# Refining a nanobody against an ImmA/IrrE family metallo-endopeptidase

Our target is a bacterial ImmA/IrrE family metallo-endopeptidase, possibly one domain of it.

The target sequence: MDPVQVAADWGLKVAVEEFGDAARAVAAEYDPRLKTIRVNARVLGDRCDAAGTLAACVAHELYHHLEHIGCVRSRPGGRQREALADAYARRYFDLAVDPAQVRRTLER

The starting nanobody, numbered sequentially along its chain: QVQLVESGGGLVQVGGSLRLSCVVSGSFSSLSVMGWYRQAPGKRREMVADIVGEKYPNYAGSVKGRFTISRDNAKKTSYLQMNNVKPEDTGVYYCRLIDQRSYWGQGTQVTVSS

In silico complex, binder last:
């Protein structure tokens, strides 16, 4: 299943944007107020598969949408929460790019 | 509604060149992802190249150095320049646009003759 299509089916917008130099290490973000998943264009461009990277990022942020609407319980601790989002993404989508690897690459 | 139309496919000799075009109708973001994929008989569709906006091209290892993707947002067109083609490049080439949704063209056949 395509995470970008799932986002659309759930009423979420997916927007590729320039995040700027201050946020170059941020791959994507979920904005519950605007019902939008924003994905960093430069992060997509630094990878060998932009479409695959986009899918991984969107799948990760779909978990944060499920947290926002109460379909999964929010957990304390940002690192554990992000790991759950990656696990969700890997479990429910056939991803060419590992979302955890995207974040690890940016942390270097 | 967004539609993609590929053109430029055909027969090409090993070592030759071919240029594919994909024209998009409708509105889409200047920072959307456009790409080219191919499918040989009996194989899965595989990514060949993609580009974010007009700036960030990426390539499959098998085509790197031989193929060039580009995009002209003003003309709503993506291009795949195929140089030094090999028999394994034979297949149906599909244009893809990811902008809010994923859109695919109908495909254009490329056949590399020995």
């Amino acid at each position: 299943m395509d995470p970008v299509q799932v986002a659309a089916d759930w009423g979420l917008k997916v927007a590729v944007e320039e995040f700027g130099d201050a946020a170059r290490a941020v791959a994507a973000e979920y904005d519950p107020r605007l019902k939008t998943i924003r994905v960093n264009a430069r992060v997509l461009g630094d990878r060998c598969d932009a479409a695959g990277t986009l899918a991984a990022c969107v799948a990760h942020e779909l978990y944060h949408h499920l947290e926002h609407i109460g379909c999964v319980r929010s957990r304390p601790g940002g690192r554990q929460r992000e790991a759950l989002a990656d696990a969700y993404a890997r479990r429910y989508f056939d991803l060419a790019v590992d979302p955890a690897q995207v974040r690890r690459t940016l942390e270097r | 509604q967004v539609q993609l139309v590929e053109s430029g496919g055909g027969l090409v000799q090993v070592g030759g060149s071919l240029r594919l075009s994909c024209v998009v109708s409708g509105s889409f973001s200047s920072l959307s992802v456009m790409g080219w994929y191919r499918q040989a008989p009996g194989k899965r569709r595989e990514m060949v190249a993609d580009i974010v906006g007009e700036k960030y091209p990426n390539y499959a290892g098998s085509v790197k150095g031989r193929f060039t993707i580009s995009r002209d947002n003003a003309k709503k067109t993506s291009y795949l320049q195929m140089n030094n083609v090999k028999p394994e490049d034979t297949g149906v080439y599909y244009c893809r646009l990811i902008d809010q949704r994923s859109y695919w063209g109908q495909g254009t056949q490329v056949t590399v003759s020995s």

Every structure here, and every gain, loss or lack of change in binding, is a computational estimate rather than a measurement.

## 1. Gln100Ala

If we mutate the binder by Gln100Ala, it is predicted to bind the target less strongly. Gln100, in CDR3, rests against the target's Lys13 and hydrogen-bonds to the backbone of Val14, both on a strand. With alanine, the model finds no reliable binding arrangement. A methyl group is probably too short to replace those contacts. We keep the starting design as the parent sequence.

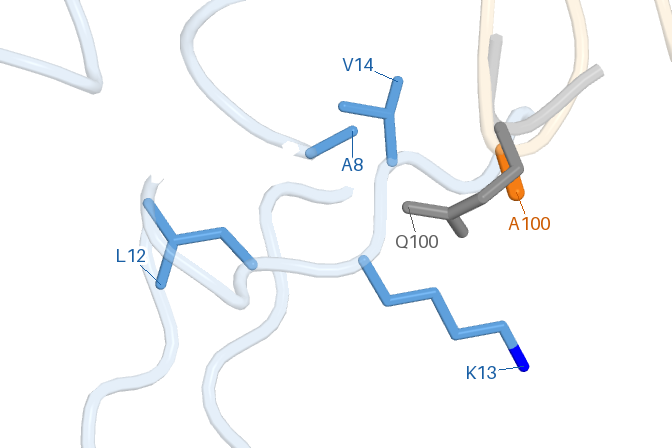
Gln100Ala near the target's Ala8, Leu12, Lys13 and Val14, with the old side chain gray, the new one orange and target residues blue. Each close-up shows one of several predicted models, with close polar atoms joined by dashes; the discussion ignores those that don't recur across predictions.

## 2. Ile98Met

For the Ile98Met candidate, predicted binding deteriorates sharply. The binder's Ile98, also in CDR3, sits against Val4, Ala51 and Leu54, a hydrophobic patch on the target's helices. The methionine version cannot be placed with confidence. Both side chains are greasy, so shape may be what matters, with compact, branched isoleucine fitting better than a long, flexible chain. Ile98 stays.

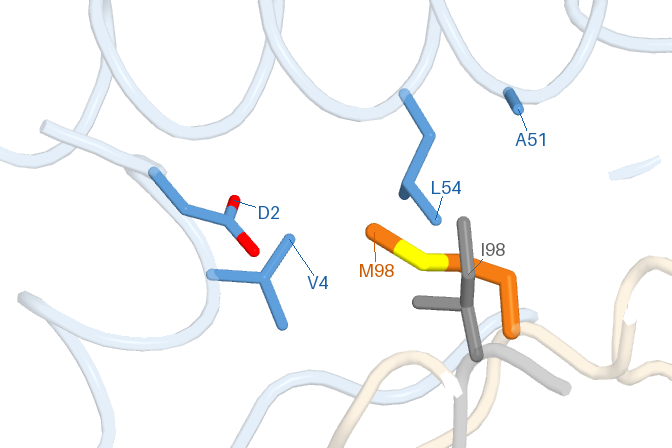
Ile98Met beside the target's Asp2, Val4, Ala51 and Leu54.

## 3. Tyr56Gln

In the Tyr56Gln candidate, predicted recognition of the target is better. The tyrosine, in CDR2, lies against the target's Ala41, Arg42 and Gly45, whereas glutamine meets Asp46 in the loop. The binder adjusts elsewhere too: Leu31 picks up the target's Ala41 as Val52 lets go of it, and Gln100 now bonds to the target's Val14 backbone to backbone.

A slimmer, polar side chain may suit this loop better than a ring does, though the wider shifts could also contribute. This candidate becomes the parent sequence.

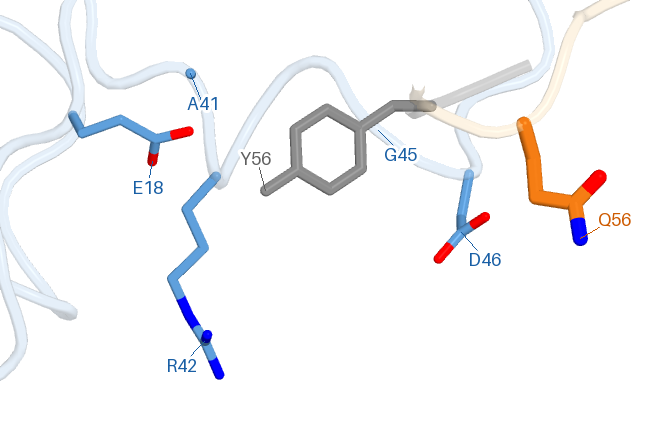
Tyr56Gln with the target's Glu18, Ala41, Arg42, Gly45 and Asp46.

## 4. Arg96His and Ser102Asn

With Arg96His and Ser102Asn together, computed affinity sinks far below that of the parent sequence. In CDR3, Arg96 forms a salt bridge with the target's Asp2, while Ser102 only grazes Asp2 and Val4. The candidate has no dependable modelled complex. Histidine is shorter than arginine and mostly uncharged, so losing the bridge is a plausible cause, but we cannot separate the two mutations. We keep neither.

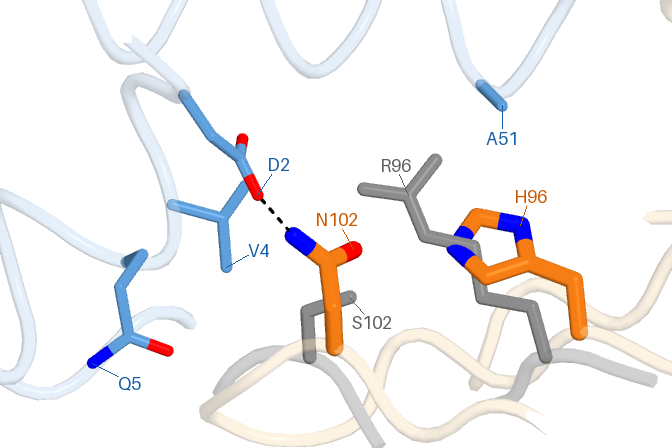
Arg96His and Ser102Asn near the target's Asp2, Val4, Gln5 and Ala51.

## 5. Asn58Ile

With the parent sequence as our baseline, Asn58Ile greatly lowers predicted affinity. Asn58, in CDR2, hydrogen-bonds to the backbone of the target's Arg47 and nestles against Arg47 and Cys48. With isoleucine, the model cannot settle on a placement. Its side chain offers no hydrogen bond and branches close to the backbone, which may make it an awkward neighbor for this loop. We discard it.

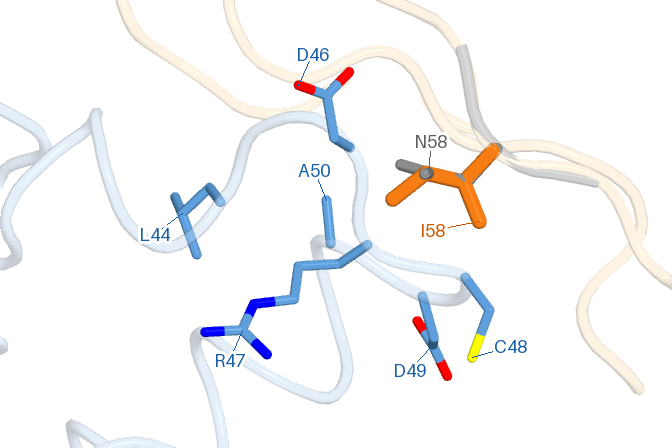
Asn58Ile, laid onto the parent sequence's pose, beside the target's Leu44 and Asp46 through Ala50.

## 6. Gln56Lys and Asn58Tyr

If we combine Gln56Lys with Asn58Tyr, the binder is expected to bind more strongly. Where Gln56 simply touched the target's Asp46, Lys56 lies along both Asp46 and Arg47. Its backbone hydrogen-bonds to Asp46 and to the backbone of Arg47. Tyr58 gives up the asparagine's hydrogen bond but covers more of the target loop, from Arg47 through Asp49. The binder's Val33 also gains contact with the target's Ala50.

Notice that Lys56 brings a positive charge close to the target's positive Arg47. The broader fit and backbone bonding apparently outweigh that repulsion, although neither mutation can claim the credit alone. Both enter the parent sequence.

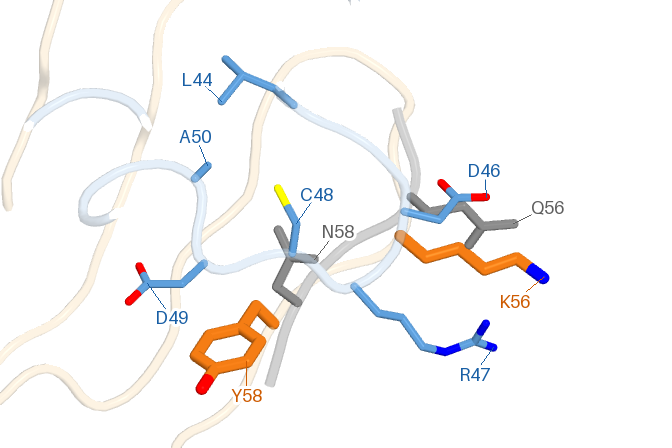
Gln56Lys and Asn58Tyr along the target's Leu44 and Asp46 through Ala50.

## 7. Val33Leu

For the Val33Leu candidate, binding probably weakens. Val33, in CDR1, sits against the target's helical Ala50 and Ala51, and leucine touches the same pair. Elsewhere, the binder's Lys55 reaches the target's Ala41, but Ile98 loses contact with Ala51. We can infer that the extra bulk disturbs a close fit shared with Ile98. Valine stays.

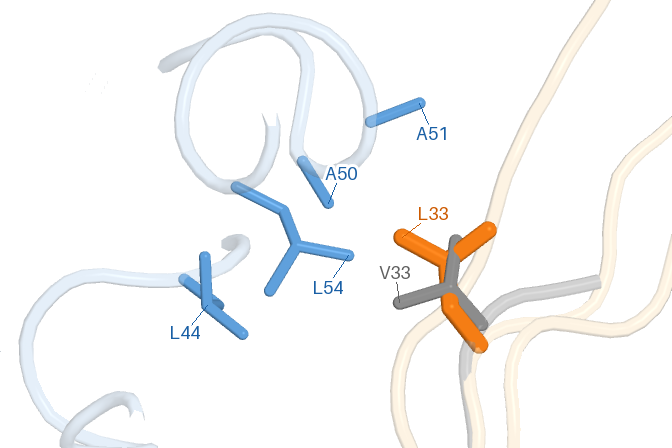
Val33Leu facing the target's Leu44, Ala50, Ala51 and Leu54.

## 8. Ser102Lys

In the Ser102Lys candidate, predicted recognition is much poorer. The binder's Ser102 only brushes the target's Asp2 and Val4, and you might expect a lysine to pair with that aspartate. Yet the model yields no trustworthy complex. Perhaps there is little room here, or the new charge interferes with the binder's Arg96, but the light contacts of serine do not explain so large a loss. We retain serine.

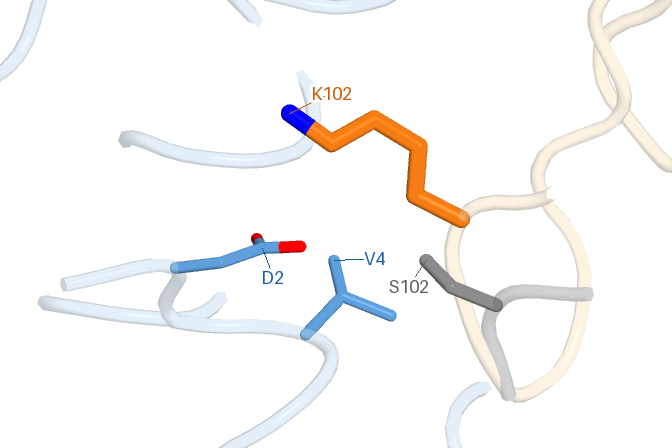
Ser102Lys near the target's Asp2 and Val4.

## 9. Lys56Tyr and Gln100Gly

With Lys56Tyr and Gln100Gly, expected affinity falls well below that of the parent sequence. Tyr56 touches only the target's Gly45, giving up the packing and backbone bonds that Lys56 made with Asp46 and Arg47. The binder's Tyr58 also loses Arg47, and a salt bridge between its framework Arg44 and the target's Asp94 disappears. Gly100, meanwhile, preserves the backbone hydrogen bond to the target's Val14.

The visible damage centers on the target loop, consistent with our earlier gain from removing Tyr56. Still, glycine could loosen CDR3, so both mutations remain suspects, and both are dropped.

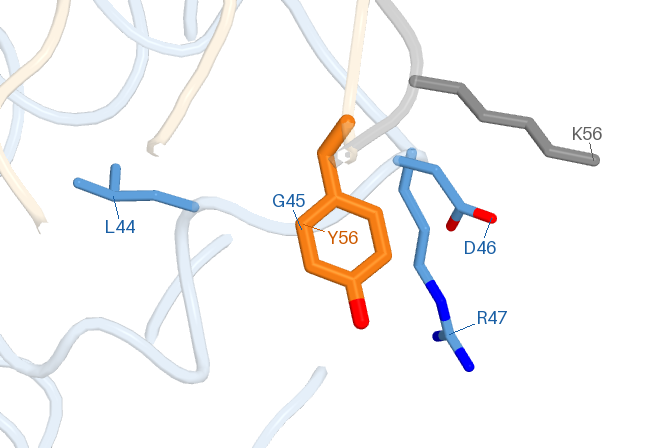
Lys56Tyr beside the target's Leu44, Gly45, Asp46 and Arg47.

## 10. Leu31Ser

Relative to the parent sequence, Leu31Ser sharply reduces computed affinity. Leu31, in CDR1, leans on Val16 and Glu17 in a target strand. With serine, no convincing arrangement emerges. A small, polar side chain probably leaves too little hydrophobic surface to cover the valine. We keep leucine.

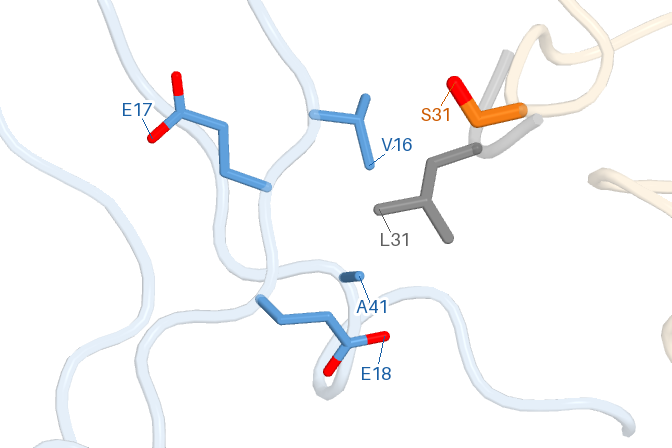
Leu31Ser near the target's Val16, Glu17, Glu18 and Ala41.

## 11. Leu31Ile

If we make the mutation Leu31Ile, the binder is predicted to bind about as strongly as before. Isoleucine meets the target's Val16 and Glu17 just as leucine does. This spot seems to accept either branching pattern when size and hydrophobicity are preserved. With no clear gain, the parent sequence is unchanged.

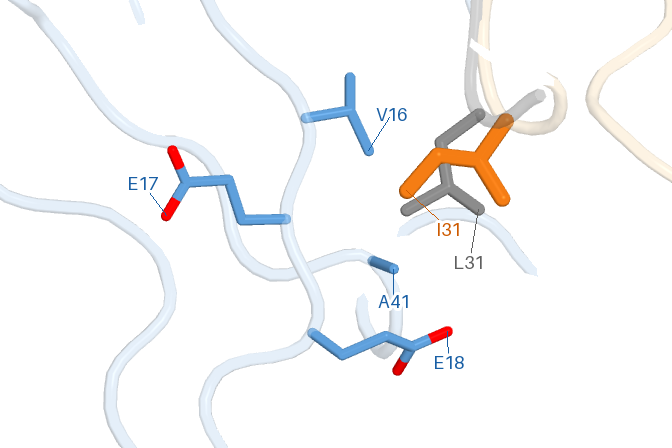
Leu31Ile against the target's Val16, Glu17, Glu18 and Ala41.

## 12. Leu31Met and Val33Ile

For the candidate carrying Leu31Met and Val33Ile, predicted binding declines. Met31 holds on to the target's Val16 but loses Glu17. Ile33 keeps Ala50 and Ala51 and extends to Leu54. The binder's Ser102 settles against the target's Val4, while the bridge from its Arg44 to the target's Asp94 is lost.

So new contacts need not add up to a better interface. Enlarging position 33 may again disturb the fit, but methionine could equally be responsible. Neither goes forward.

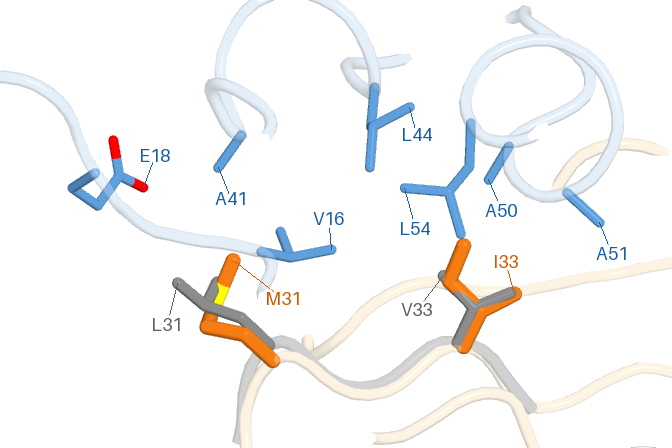
Leu31Met and Val33Ile among the target's Val16, Glu18, Ala41, Leu44, Ala50, Ala51 and Leu54.

## 13. Asp99Leu

In the Asp99Leu candidate, modelled recognition is far poorer. Both the original aspartate and the leucine, in CDR3, hardly reach the target's Val14. The binder's Lys55 even gains a hydrogen bond to the backbone of the target's Ala41. These contacts do not account for the loss. Asp99 might help shape the loop between Ile98 and Gln100, but that is conjecture. We leave it in place.

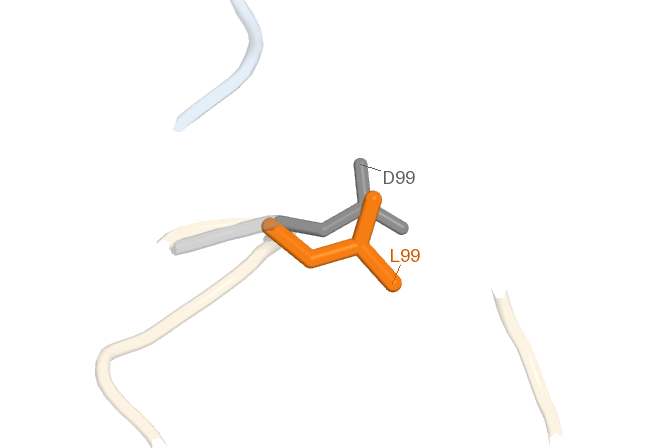
Asp99Leu, with no target residue close enough to be drawn.

## 14. Tyr58Asn and Asp99Ser

With Tyr58Asn and Asp99Ser, predicted affinity drops far below that of the parent sequence. We remove the ring that covers the target's Arg47, Cys48 and Asp49, along with the aspartate that skims Val14, and the model no longer places the binder reliably. Asparagine served at position 58 in earlier designs, and replacing Asp99 alone has already proved costly, so we cannot simply blame the missing ring. We reject both mutations.

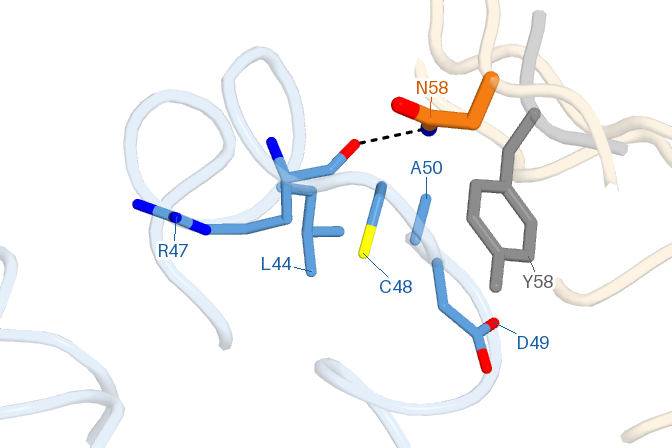
Tyr58Asn beside the target's Leu44, Arg47, Cys48, Asp49 and Ala50.

## 15. Val33His

Against the parent sequence, Val33His lowers expected affinity by a wide margin. The binder's valine meets the methyl groups of the target's Ala50 and Ala51, while the histidine version has no well-defined binding mode. A larger, polar ring probably suits this tight, nonpolar spot even less than leucine does. Valine remains.

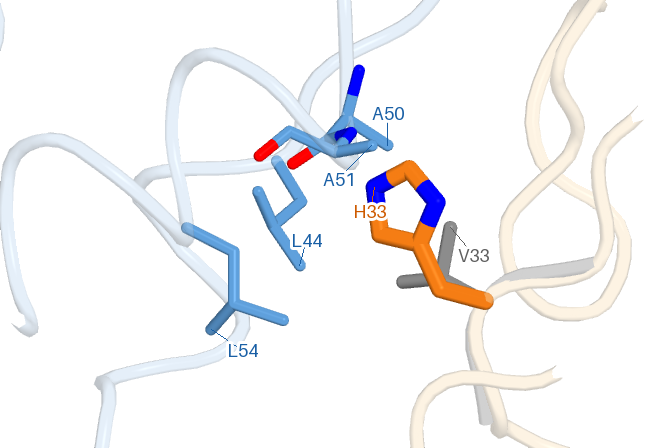
Val33His, laid onto the parent sequence's pose, near the target's Leu44, Ala50, Ala51 and Leu54.

## 16. Leu31Asp

If we introduce Leu31Asp, the binder is predicted to bind much less strongly. We lose the leucine that covers the target's Val16 and Glu17, and the resulting complex is too uncertain to interpret. Aspartate probably fails as serine does, by offering little hydrophobic surface, and its charge may also repel the target's Glu17 and Glu18. Leucine stays.

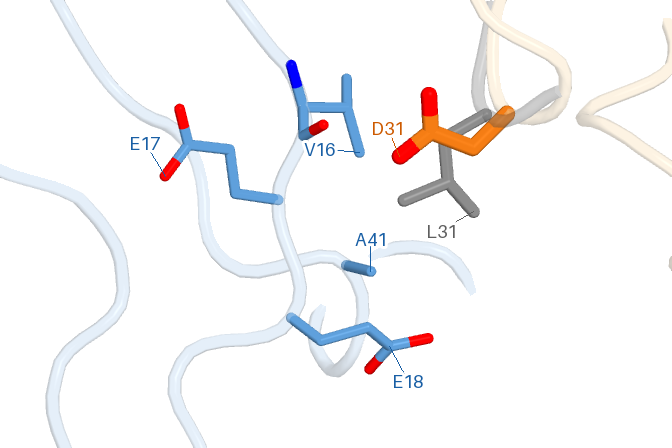
Leu31Asp, laid onto the parent sequence's pose, near the target's Val16, Glu17, Glu18 and Ala41.

## What the predictions favor

Our best design is candidate 6, which differs from the start by Tyr56Lys and Asn58Tyr. It is predicted to bind far better than the starting nanobody, although its modelled interface is only moderately confident.

Its sequence: QVQLVESGGGLVQVGGSLRLSCVVSGSFSSLSVMGWYRQAPGKRREMVADIVGEKKPYYAGSVKGRFTISRDNAKKTSYLQMNNVKPEDTGVYYCRLIDQRSYWGQGTQVTVSS

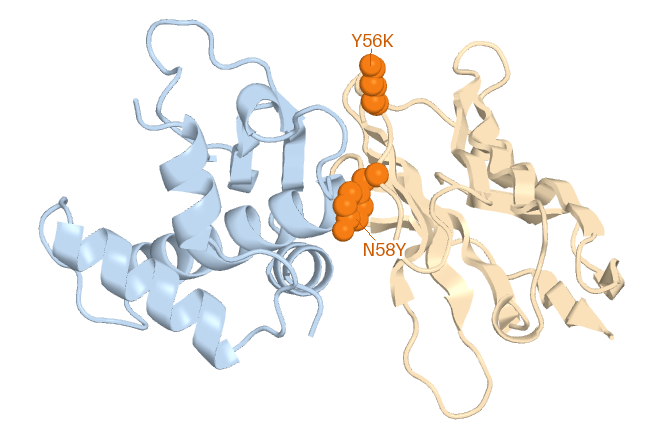
The whole final complex, with the target pale blue, the binder pale orange and the side chains that differ from the start as orange spheres.

The predicted gains come from CDR2, where it meets the target loop from Asp46 to Asp49. The favored pairing is Lys56, making backbone hydrogen bonds, with Tyr58 spread across the loop. Glutamine also outperforms tyrosine at 56, and isoleucine is disfavored at 58. Nearby, the binder's Asp50 bonds to the backbone of the target's Ala50 and Ala51, though we have not tested it.

At the hydrophobic contacts, the predictions favor a close match in size and shape: leucine or isoleucine at binder position 31 against the target's Val16, small valine at 33 against Ala50 and Ala51, and isoleucine at 98 against Ala51 and Leu54. Around them, they favor keeping the binder's Gln100 beside the target's Val14, and perhaps the salt bridges from Arg96 to the target's Asp2 and from Arg44 to its Asp94, though neither was tested in isolation.

They argue against small polar or acidic residues at 31, extra bulk at 33, methionine at 98 and lysine at 102. They also favor leaving Asp99 alone: even a residue that scarcely meets this target can matter a great deal to predicted binding.